# Changing a nanobody against a DUF3006 protein

The target is a DUF3006 domain-containing protein from Bacillaceae: MKGVLDRIEDGKHAVILVEGTGREFVVSKELLPKGSSVHDWLEVTIEDNQVTAVKLDKETTKNEQEKSEALINRVRAKSKGSMFKRK

The starting nanobody, numbered sequentially along its chain, is: QVQLVESGGGLVQAGGTLKLSCAASGSLADARLAAWYRQAPGKQRELVASIYSSGITLYADSVKGRFTISKDNAENTLYLRMNSLKPEDTAVYYCKAIREEDDVQRLYWGQGTQVTVSS

Predicted starting complex, target first:
Amino acid sequence: MKGVLDRIEDGKHAVILVEGTGREFVVSKELLPKGSSVHDWLEVTIEDNQVTAVKLDKETTKNEQEKSEALINRVRAKSKGSMFKRK
Amino acid sequence: QVQLVESGGGLVQAGGTLKLSCAASGSLADARLAAWYRQAPGKQRELVASIYSSGITLYADSVKGRFTISKDNAENTLYLRMNSLKPEDTAVYYCKAIREEDDVQRLYWGQGTQVTVSS
């Protein structure tokens, strides 16, 4: 199943949003693959309503980054006639 | 696939001592986290103690100073030494491990061992 790393709480717990379930799953941070960052996409295994395995989904992460960049570029093109400061 | 098997539970009088063991069929040296959890009747499963690959240990406030977690990598066994047991320590105790297997992090649970502390 596909999920996204939404946030890290208290430096201890990872909150994963699982696509198609509409649910959050809270797991120990140690269940995240090394090199995971907030907003990375994950392949998750769920057994008995519990996340039991997690893998980075680099392909989905790349695809979602490309979508976000394309949207940002369209917004920037429309802002041509205004004073616009980007931080 | 790793299996975790707990043993050493039983009935003990308050103030007594027990030592729990969790034998792993795979290496615990590769575990990023090994831990003991417990679940009392009608309560949620709660962390008791954890040991990280770094050797750092953490304890629930309710067991600090009474319980000691340790790991023997040569025997692939996780231990919980429980001193000064109280009736509120009565629960099923579970072993947990998180291991990296290739590029996947995997969570393992044992089946649990009953600890009953009588007054």

Nothing here was measured in an experiment; all structures and binding effects are computational predictions.

## Around the target's Glu30 and its 50–55 strand

In which direction does the nanobody mutant Tyr52→Trp/Asp103→Asn/Arg106→Met push predicted binding? Tyr52 in CDR2 rests on target Glu30, while in CDR3 Asp103 forms a salt bridge with target Lys55 and Arg106 touches target Ala53. Binding is predicted to fall sharply. No reliable placement emerges, so the cause is unclear. The starting design remains the parent, the best so far, and stays so until a mutant beats it.

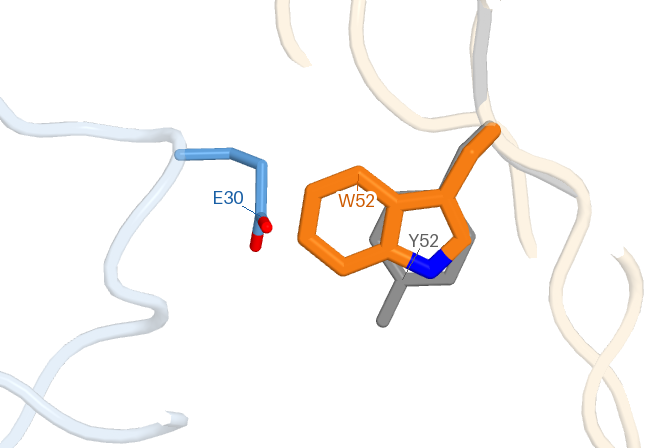
Tyr52→Trp beside target Glu30, laid onto the parent's pose, with the old side chain gray, the new one orange and the target blue. The close-ups each come from a single predicted structure, whose polar contacts are dashed; the text follows the consensus of the predictions, so the two can differ.

What does Arg32→Tyr/Gln105→Met/Leu107→Ala do to binding? Arg32 in CDR1 touches target Glu30 and hydrogen-bonds to the backbone of target Glu30 and Leu32. In CDR3, Gln105 meets target Leu31 and Pro33, and Leu107 meets target Gln50 and Thr52; their backbones pair with target Val54 and Thr52, respectively. Predicted binding is severely impaired. The complex is too uncertain to single out a change.

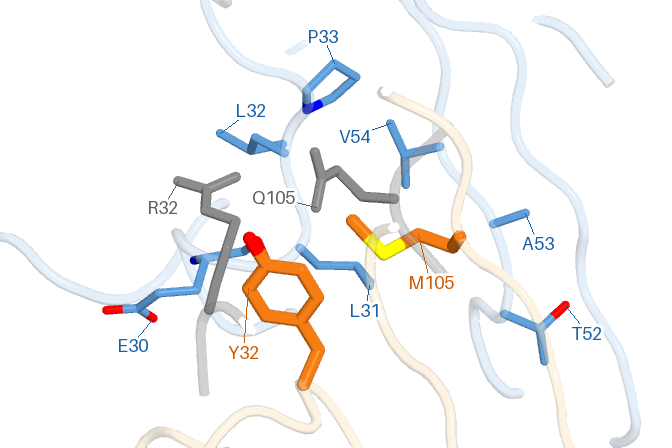
Gln105→Met and Arg32→Tyr near target Glu30, Leu31, Leu32 and Pro33.

Does Ile56→Thr/Gln105→Met retain, exceed or fall short of the parent's binding? Ile56 in CDR2 has no lasting target contact, and Gln105 lies against target Leu31 and Pro33. The mutant exceeds it in the prediction and becomes the parent. Met105 keeps those contacts and the backbone bond, while Thr56 makes none. Methionine plausibly suits this nonpolar patch better than an amide, though neither change is tested alone.

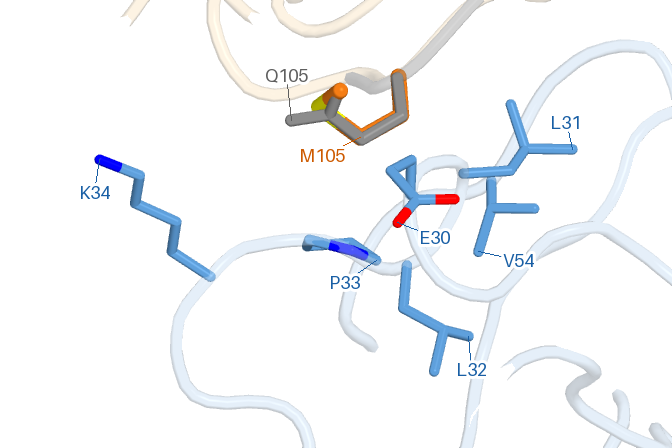
Gln105→Met beside target Leu31, Pro33 and Val54.

Which way does Arg32→Tyr/Asp103→Glu move binding? Arg32 bonds to the backbone of target Glu30 and Leu32, and Asp103 pairs with target Lys55. Predicted binding moves steeply downward, with no dependable pose. Tyrosine cannot reproduce arginine's hydrogen bonds, which may matter in this parent.

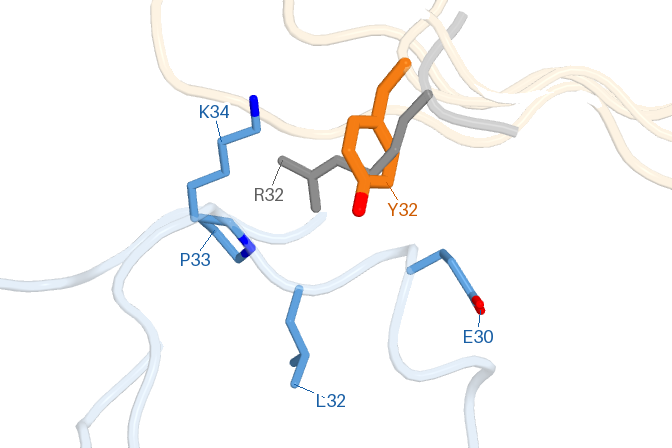
Arg32→Tyr near target Glu30 and Leu32.

How does Arg32→Tyr/Arg106→Tyr/Leu107→Ile affect binding? Arg32 holds the target backbone, Arg106 touches target Ala53, and Leu107 now reaches target Leu31 as well as Gln50 and Thr52. Modelled binding is greatly weakened. The placement is uncertain, so contacts offer no explanation.

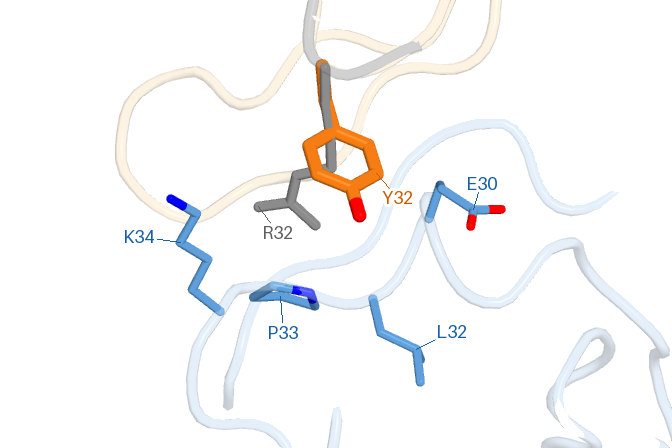
Arg32→Tyr near target Glu30 and Leu32, laid onto the parent's pose.

Does Tyr52→Glu/Ile98→Tyr/Leu107→Val match, beat or trail the parent? Tyr52 touches target Glu30, Ile98 in CDR3 touches target Glu30 and Leu31, and Leu107 lies along the target strand. It trails far behind in predicted binding and finds no convincing pose. An acid near target Glu30 may be repelled, and both hydrophobic side chains change shape.

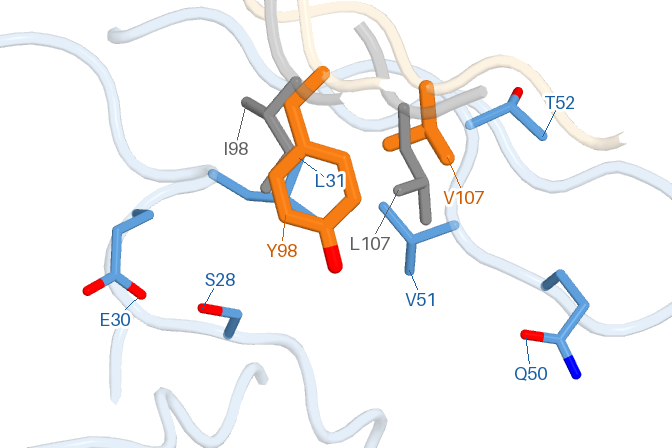
Leu107→Val and Ile98→Tyr near target Glu30, Leu31 and Thr52.

## CDR3 along target Ala53 to Lys55

In which direction does Leu58→Asn/Asp103→Glu/Arg106→Tyr push binding? Leu58 in CDR2 makes no regular contact, Asp103 has its salt bridge to target Lys55, and Arg106 meets target Ala53. The prediction moves upward, making this the parent. Asn58 stays clear, Glu103 only grazes target Val54 and Lys55, Tyr106 covers target Ala53, and Tyr52 gains a hydrogen bond to target Glu30. The salt bridge appears dispensable, and a ring may suit alanine's nonpolar surface.

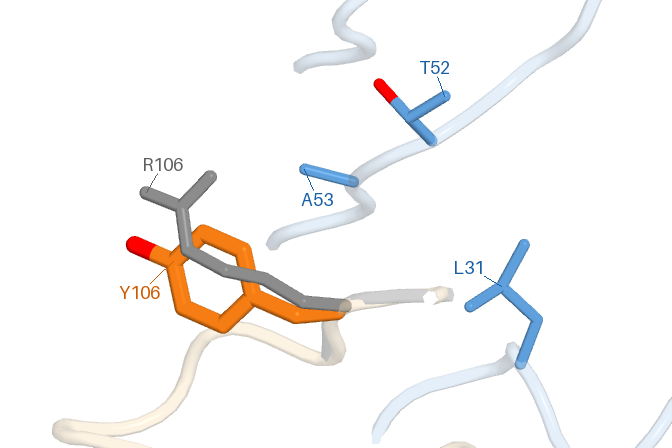
Arg106→Tyr beside target Ala53.

What does Glu103→Asp/Val104→Ala do to binding? Glu103 skims target Val54 and Lys55, while Val104 leans on that lysine. Predicted binding is strongly impaired. Asp103 restores the salt bridge and Ala104 still touches target Lys55, so the contacts alone do not explain the loss. Alanine may cover too little of the lysine's hydrocarbon stem.

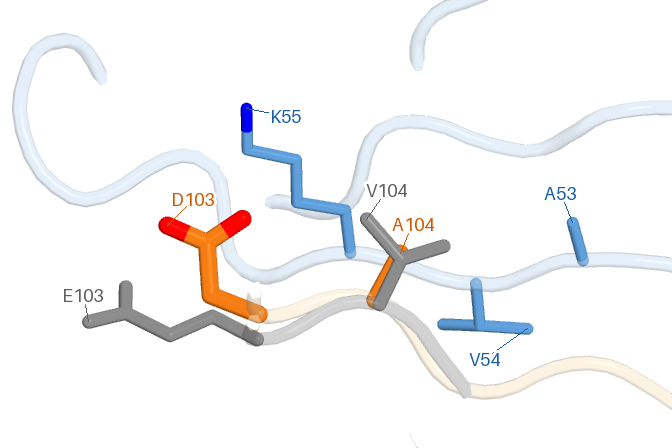
Val104→Ala and Glu103→Asp beside target Val54 and Lys55.

Does Glu103→Asp/Met105→Gln/Tyr106→Arg retain, exceed or fall short of the parent's binding? Glu103 brushes the target strand, Met105 meets target Leu31 and Pro33, and Tyr106 meets target Ala53. It is predicted to fall short. The salt bridge returns, and Gln105 and Arg106 keep the same partners. The bridge seemingly cannot offset more polar side chains on these nonpolar surfaces.

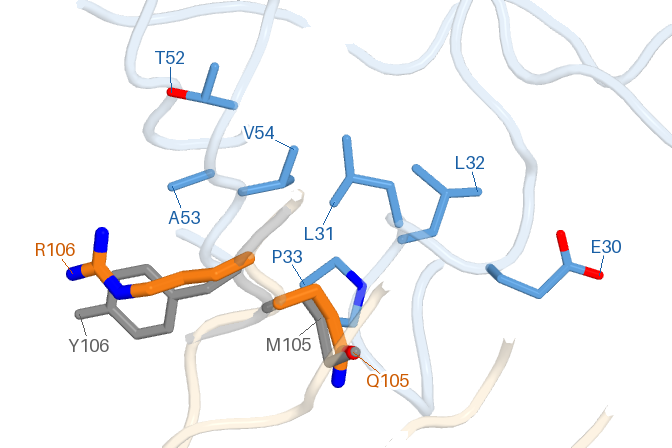
Met105→Gln and Tyr106→Arg near target Leu31, Pro33 and Ala53.

## The target helix at Glu30 and Leu31

Which way does Arg32→Ser/Ile98→Asp move binding? Arg32 bonds to the target backbone, and Ile98 sits against target Glu30 and Leu31. Computed binding drops steeply, without a trustworthy pose. Serine has little reach, and aspartate probably fits poorly between an acid and a leucine.

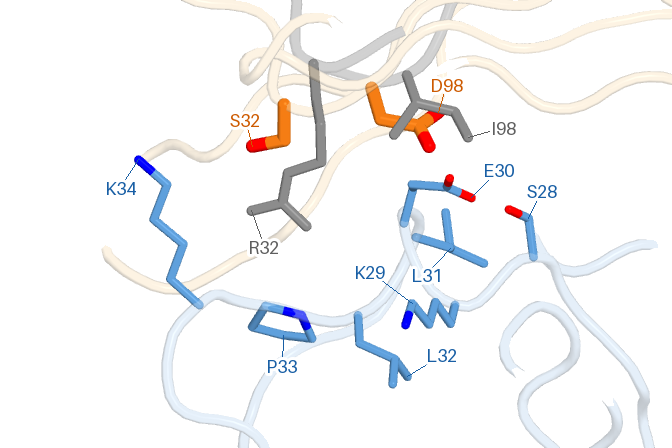
Arg32→Ser and Ile98→Asp near target Glu30, Leu31 and Leu32.

How does Tyr52→Leu/Ile98→Leu/Tyr106→Trp affect binding? Tyr52 touches and hydrogen-bonds to target Glu30, Ile98 meets target Glu30 and Leu31, and Tyr106 covers target Ala53. Predicted binding suffers heavily. Leu98 and Trp106 keep their partners, but Leu52 loses its hold; nanobody Leu33 also leaves target Glu30, and Leu107 leaves target Gln50. Losing tyrosine's ring and hydroxyl may loosen the grip around the glutamate.

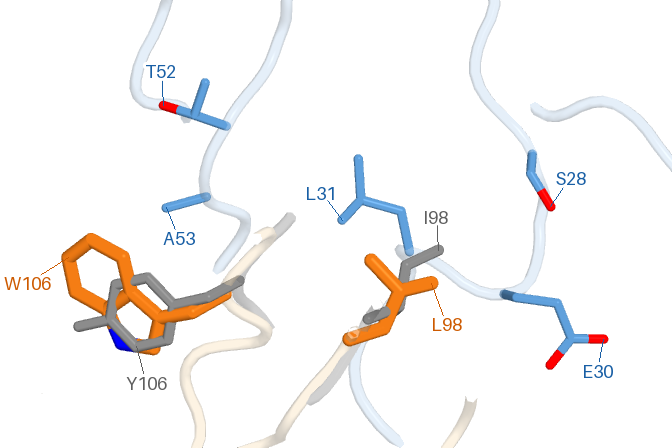
Ile98→Leu and Tyr106→Trp near target Glu30, Leu31 and Ala53.

Does Arg32→Ile/Ile98→Thr/Leu107→Ser match, beat or trail the parent? Arg32 and Ile98 both touch target Glu30, and Ile98 and Leu107 both touch target Leu31. Its predicted binding trails badly, and its placement is unresolved. Smaller polar side chains at 98 and 107 would plausibly leave target Leu31 poorly covered.

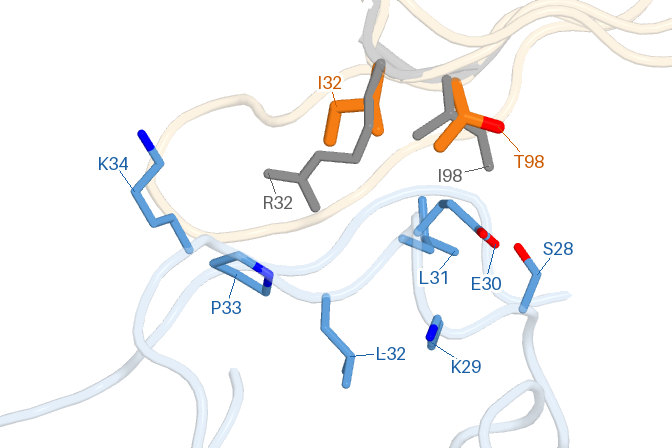
Arg32→Ile and Ile98→Thr near target Glu30 and Leu31, laid onto the parent's pose.

In which direction does Ala29→Glu/Arg32→Leu/Val104→Thr push binding? Ala29 in CDR1 has no persistent contact, Arg32 bonds to the target backbone, and Val104 rests on target Lys55. The prediction goes far downward. With no credible pose, the responsible change cannot be identified.

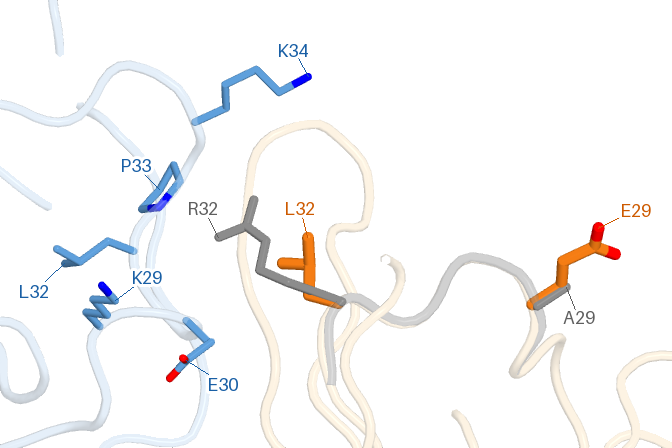
Arg32→Leu and Ala29→Glu near target Lys29, Glu30 and Leu32, laid onto the parent's pose.

What does Arg32→Tyr/Leu33→Tyr/Ala34→Leu do to binding? In CDR1, Arg32 and Leu33 touch target Glu30, Arg32 also bonds to the target backbone, and Ala34 makes no steady contact. Predicted binding is enhanced, and this mutant becomes the parent. Both tyrosines lie against target Glu30, arginine's hydrogen bonds disappear, and Leu34 stays off the target. Nanobody Lys96 regains a hydrogen bond to target Ser28 seen in the starting design, while Leu107 loses target Gln50. The paired rings may enclose the glutamate well. Since Tyr32 also appeared in much poorer mutants, its value probably depends on its companions.

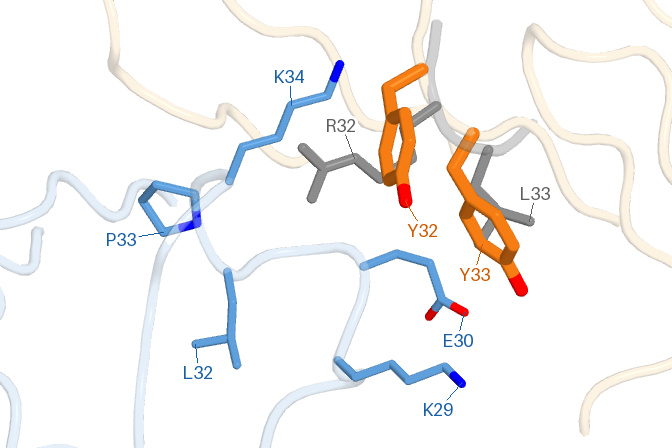
Arg32→Tyr and Leu33→Tyr around target Glu30.

Does Tyr32→Lys/Tyr33→Asn/Met105→Tyr retain, exceed or fall short of the parent's binding? Both tyrosines flank target Glu30, and Met105 covers target Leu31 and Pro33. It falls far short in the prediction. Lys32 loses contact, Asn33 still touches target Glu30, and Tyr105 adds target Leu32 and a hydrogen bond to the backbone of target Lys34. These additions may be outweighed by the loss of the CDR1 rings.

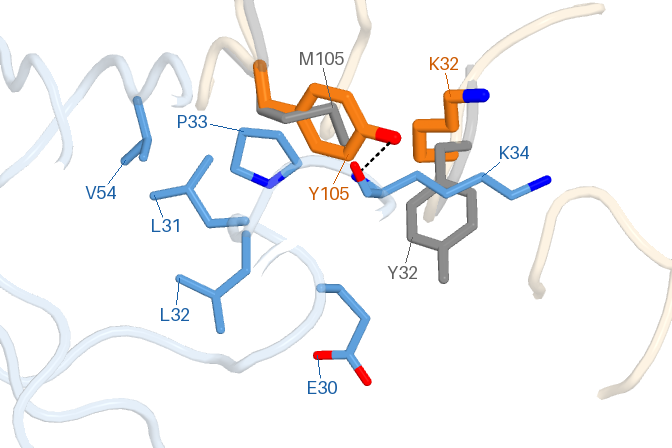
Met105→Tyr and Tyr32→Lys near target Glu30, Leu31, Pro33 and Lys34.

## Where target Leu31 meets Thr52

Which way does Tyr33→Lys/Leu107→Ile move binding? Tyr33 rests on target Glu30; Leu107 touches target Leu31 and Thr52 and pairs with the latter's backbone. Predicted binding moves sharply downward, and no firm pose results. An opposite charge near the glutamate is apparently not enough, though isoleucine's different branching could also be responsible.

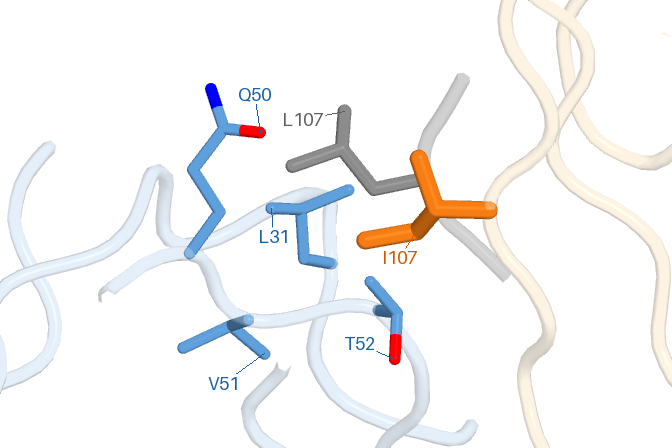
Leu107→Ile beside target Leu31 and Thr52.

How does Tyr33→Phe/Val104→Thr/Leu107→Ala affect binding? Tyr33 meets target Glu30, Val104 meets target Lys55, and Leu107 spans target Leu31 and Thr52. Modelled binding is badly impaired. Phe33 and Thr104 keep their partners, while Ala107 keeps target Leu31 and the backbone bond but stops nestling against target Thr52. Reduced hydrophobic coverage is a likely contributor.

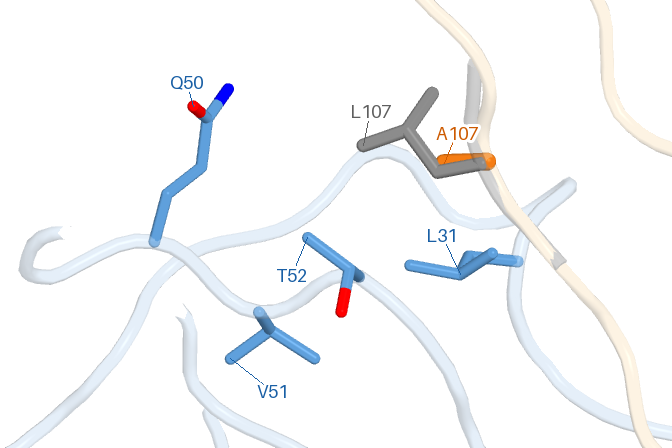
Leu107→Ala beside target Leu31 and Thr52.

Does Tyr32→Lys/Tyr106→Thr/Leu107→Ile match, beat or trail the parent? Tyr32 touches target Glu30, Tyr106 touches target Ala53, and Leu107 touches target Leu31 and Thr52. It is predicted to trail by a wide margin. Lys32 merely brushes target Lys34, and Thr106 stays on target Ala53. Ile107 keeps target Leu31 and the backbone bond but loses its snug fit against target Thr52, and Lys96 releases target Ser28. The fit seems to loosen in several places at once.

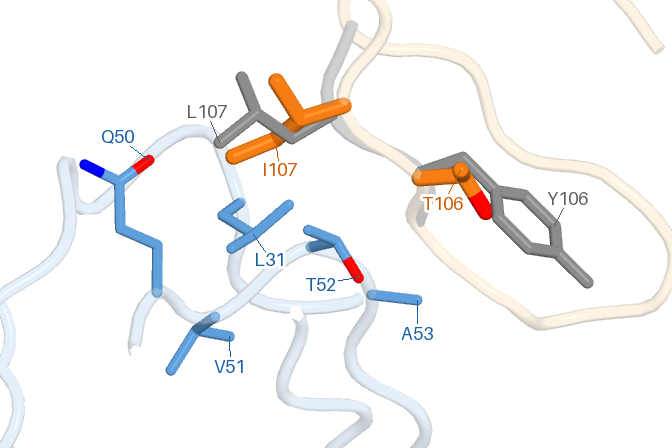
Leu107→Ile and Tyr106→Thr near target Leu31, Thr52 and Ala53.

In which direction does Tyr33→Ala/Ile98→Val/Leu107→Gly push binding? Tyr33 and Ile98 meet target Glu30, Ile98 and Leu107 meet target Leu31, and Leu107 also lies on target Thr52. The prediction goes steeply downward. Ala33 and Val98 keep their partners, but Gly107 keeps only its backbone bond. Nanobody Tyr37 gains hydrogen bonds to target Ser28 and Glu30, while Tyr52 loses its bond to Glu30. The new bonds probably cannot replace so much side-chain bulk.

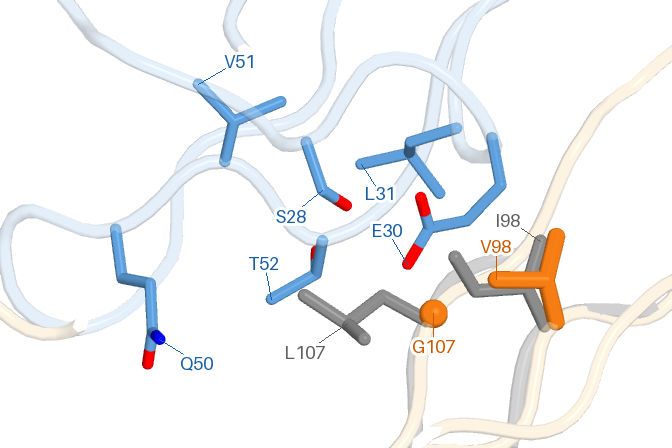
Leu107→Gly and Ile98→Val near target Glu30, Leu31 and Thr52.

## What the target wants from a binder

The best design carries Arg32→Tyr/Leu33→Tyr/Ala34→Leu/Ile56→Thr/Leu58→Asn/Asp103→Glu/Gln105→Met/Arg106→Tyr. Its interface is confidently modelled, and its predicted binding is far better than the starting design's.

Its sequence is: QVQLVESGGGLVQAGGTLKLSCAASGSLADAYYLAWYRQAPGKQRELVASIYSSGTTNYADSVKGRFTISKDNAENTLYLRMNSLKPEDTAVYYCKAIREEDEVMYLYWGQGTQVTVSS

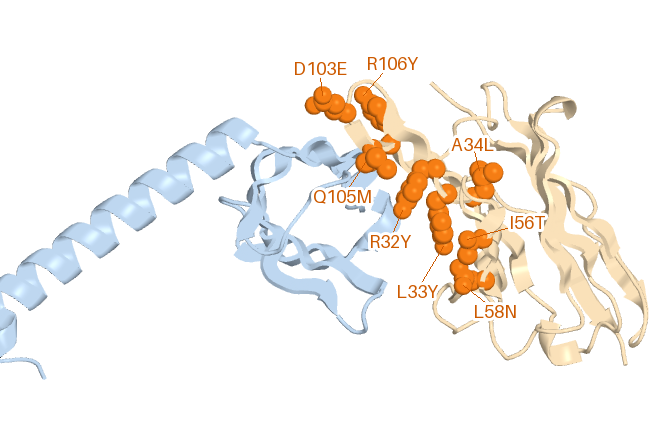
The whole final complex, with the target pale blue, the nanobody pale orange and side chains that differ from the start as orange spheres.

The predictions favor surrounding target Glu30 with nanobody tyrosines at 32, 33 and 52, the last donating a hydrogen bond, while Lys96 bonds to target Ser28. They favor hydrophobic cover for target Leu31 from Ile98, Met105 and Leu107, with Met105 also reaching target Pro33. Along the target strand, the nanobody backbone at 105 and 107 pairs with Val54 and Thr52, while nanobody Tyr106 covers target Ala53 and Val104 rests on target Lys55.

The predictions disfavor mutants that replace nanobody Tyr52, Ile98, Val104 or Leu107, even conservatively, or swap the CDR1 rings for lysine or small residues. They give no reason to preserve the salt bridge to target Lys55 at the expense of nonpolar contact. Because every mutant combines changes, these preferences are best supported as a set.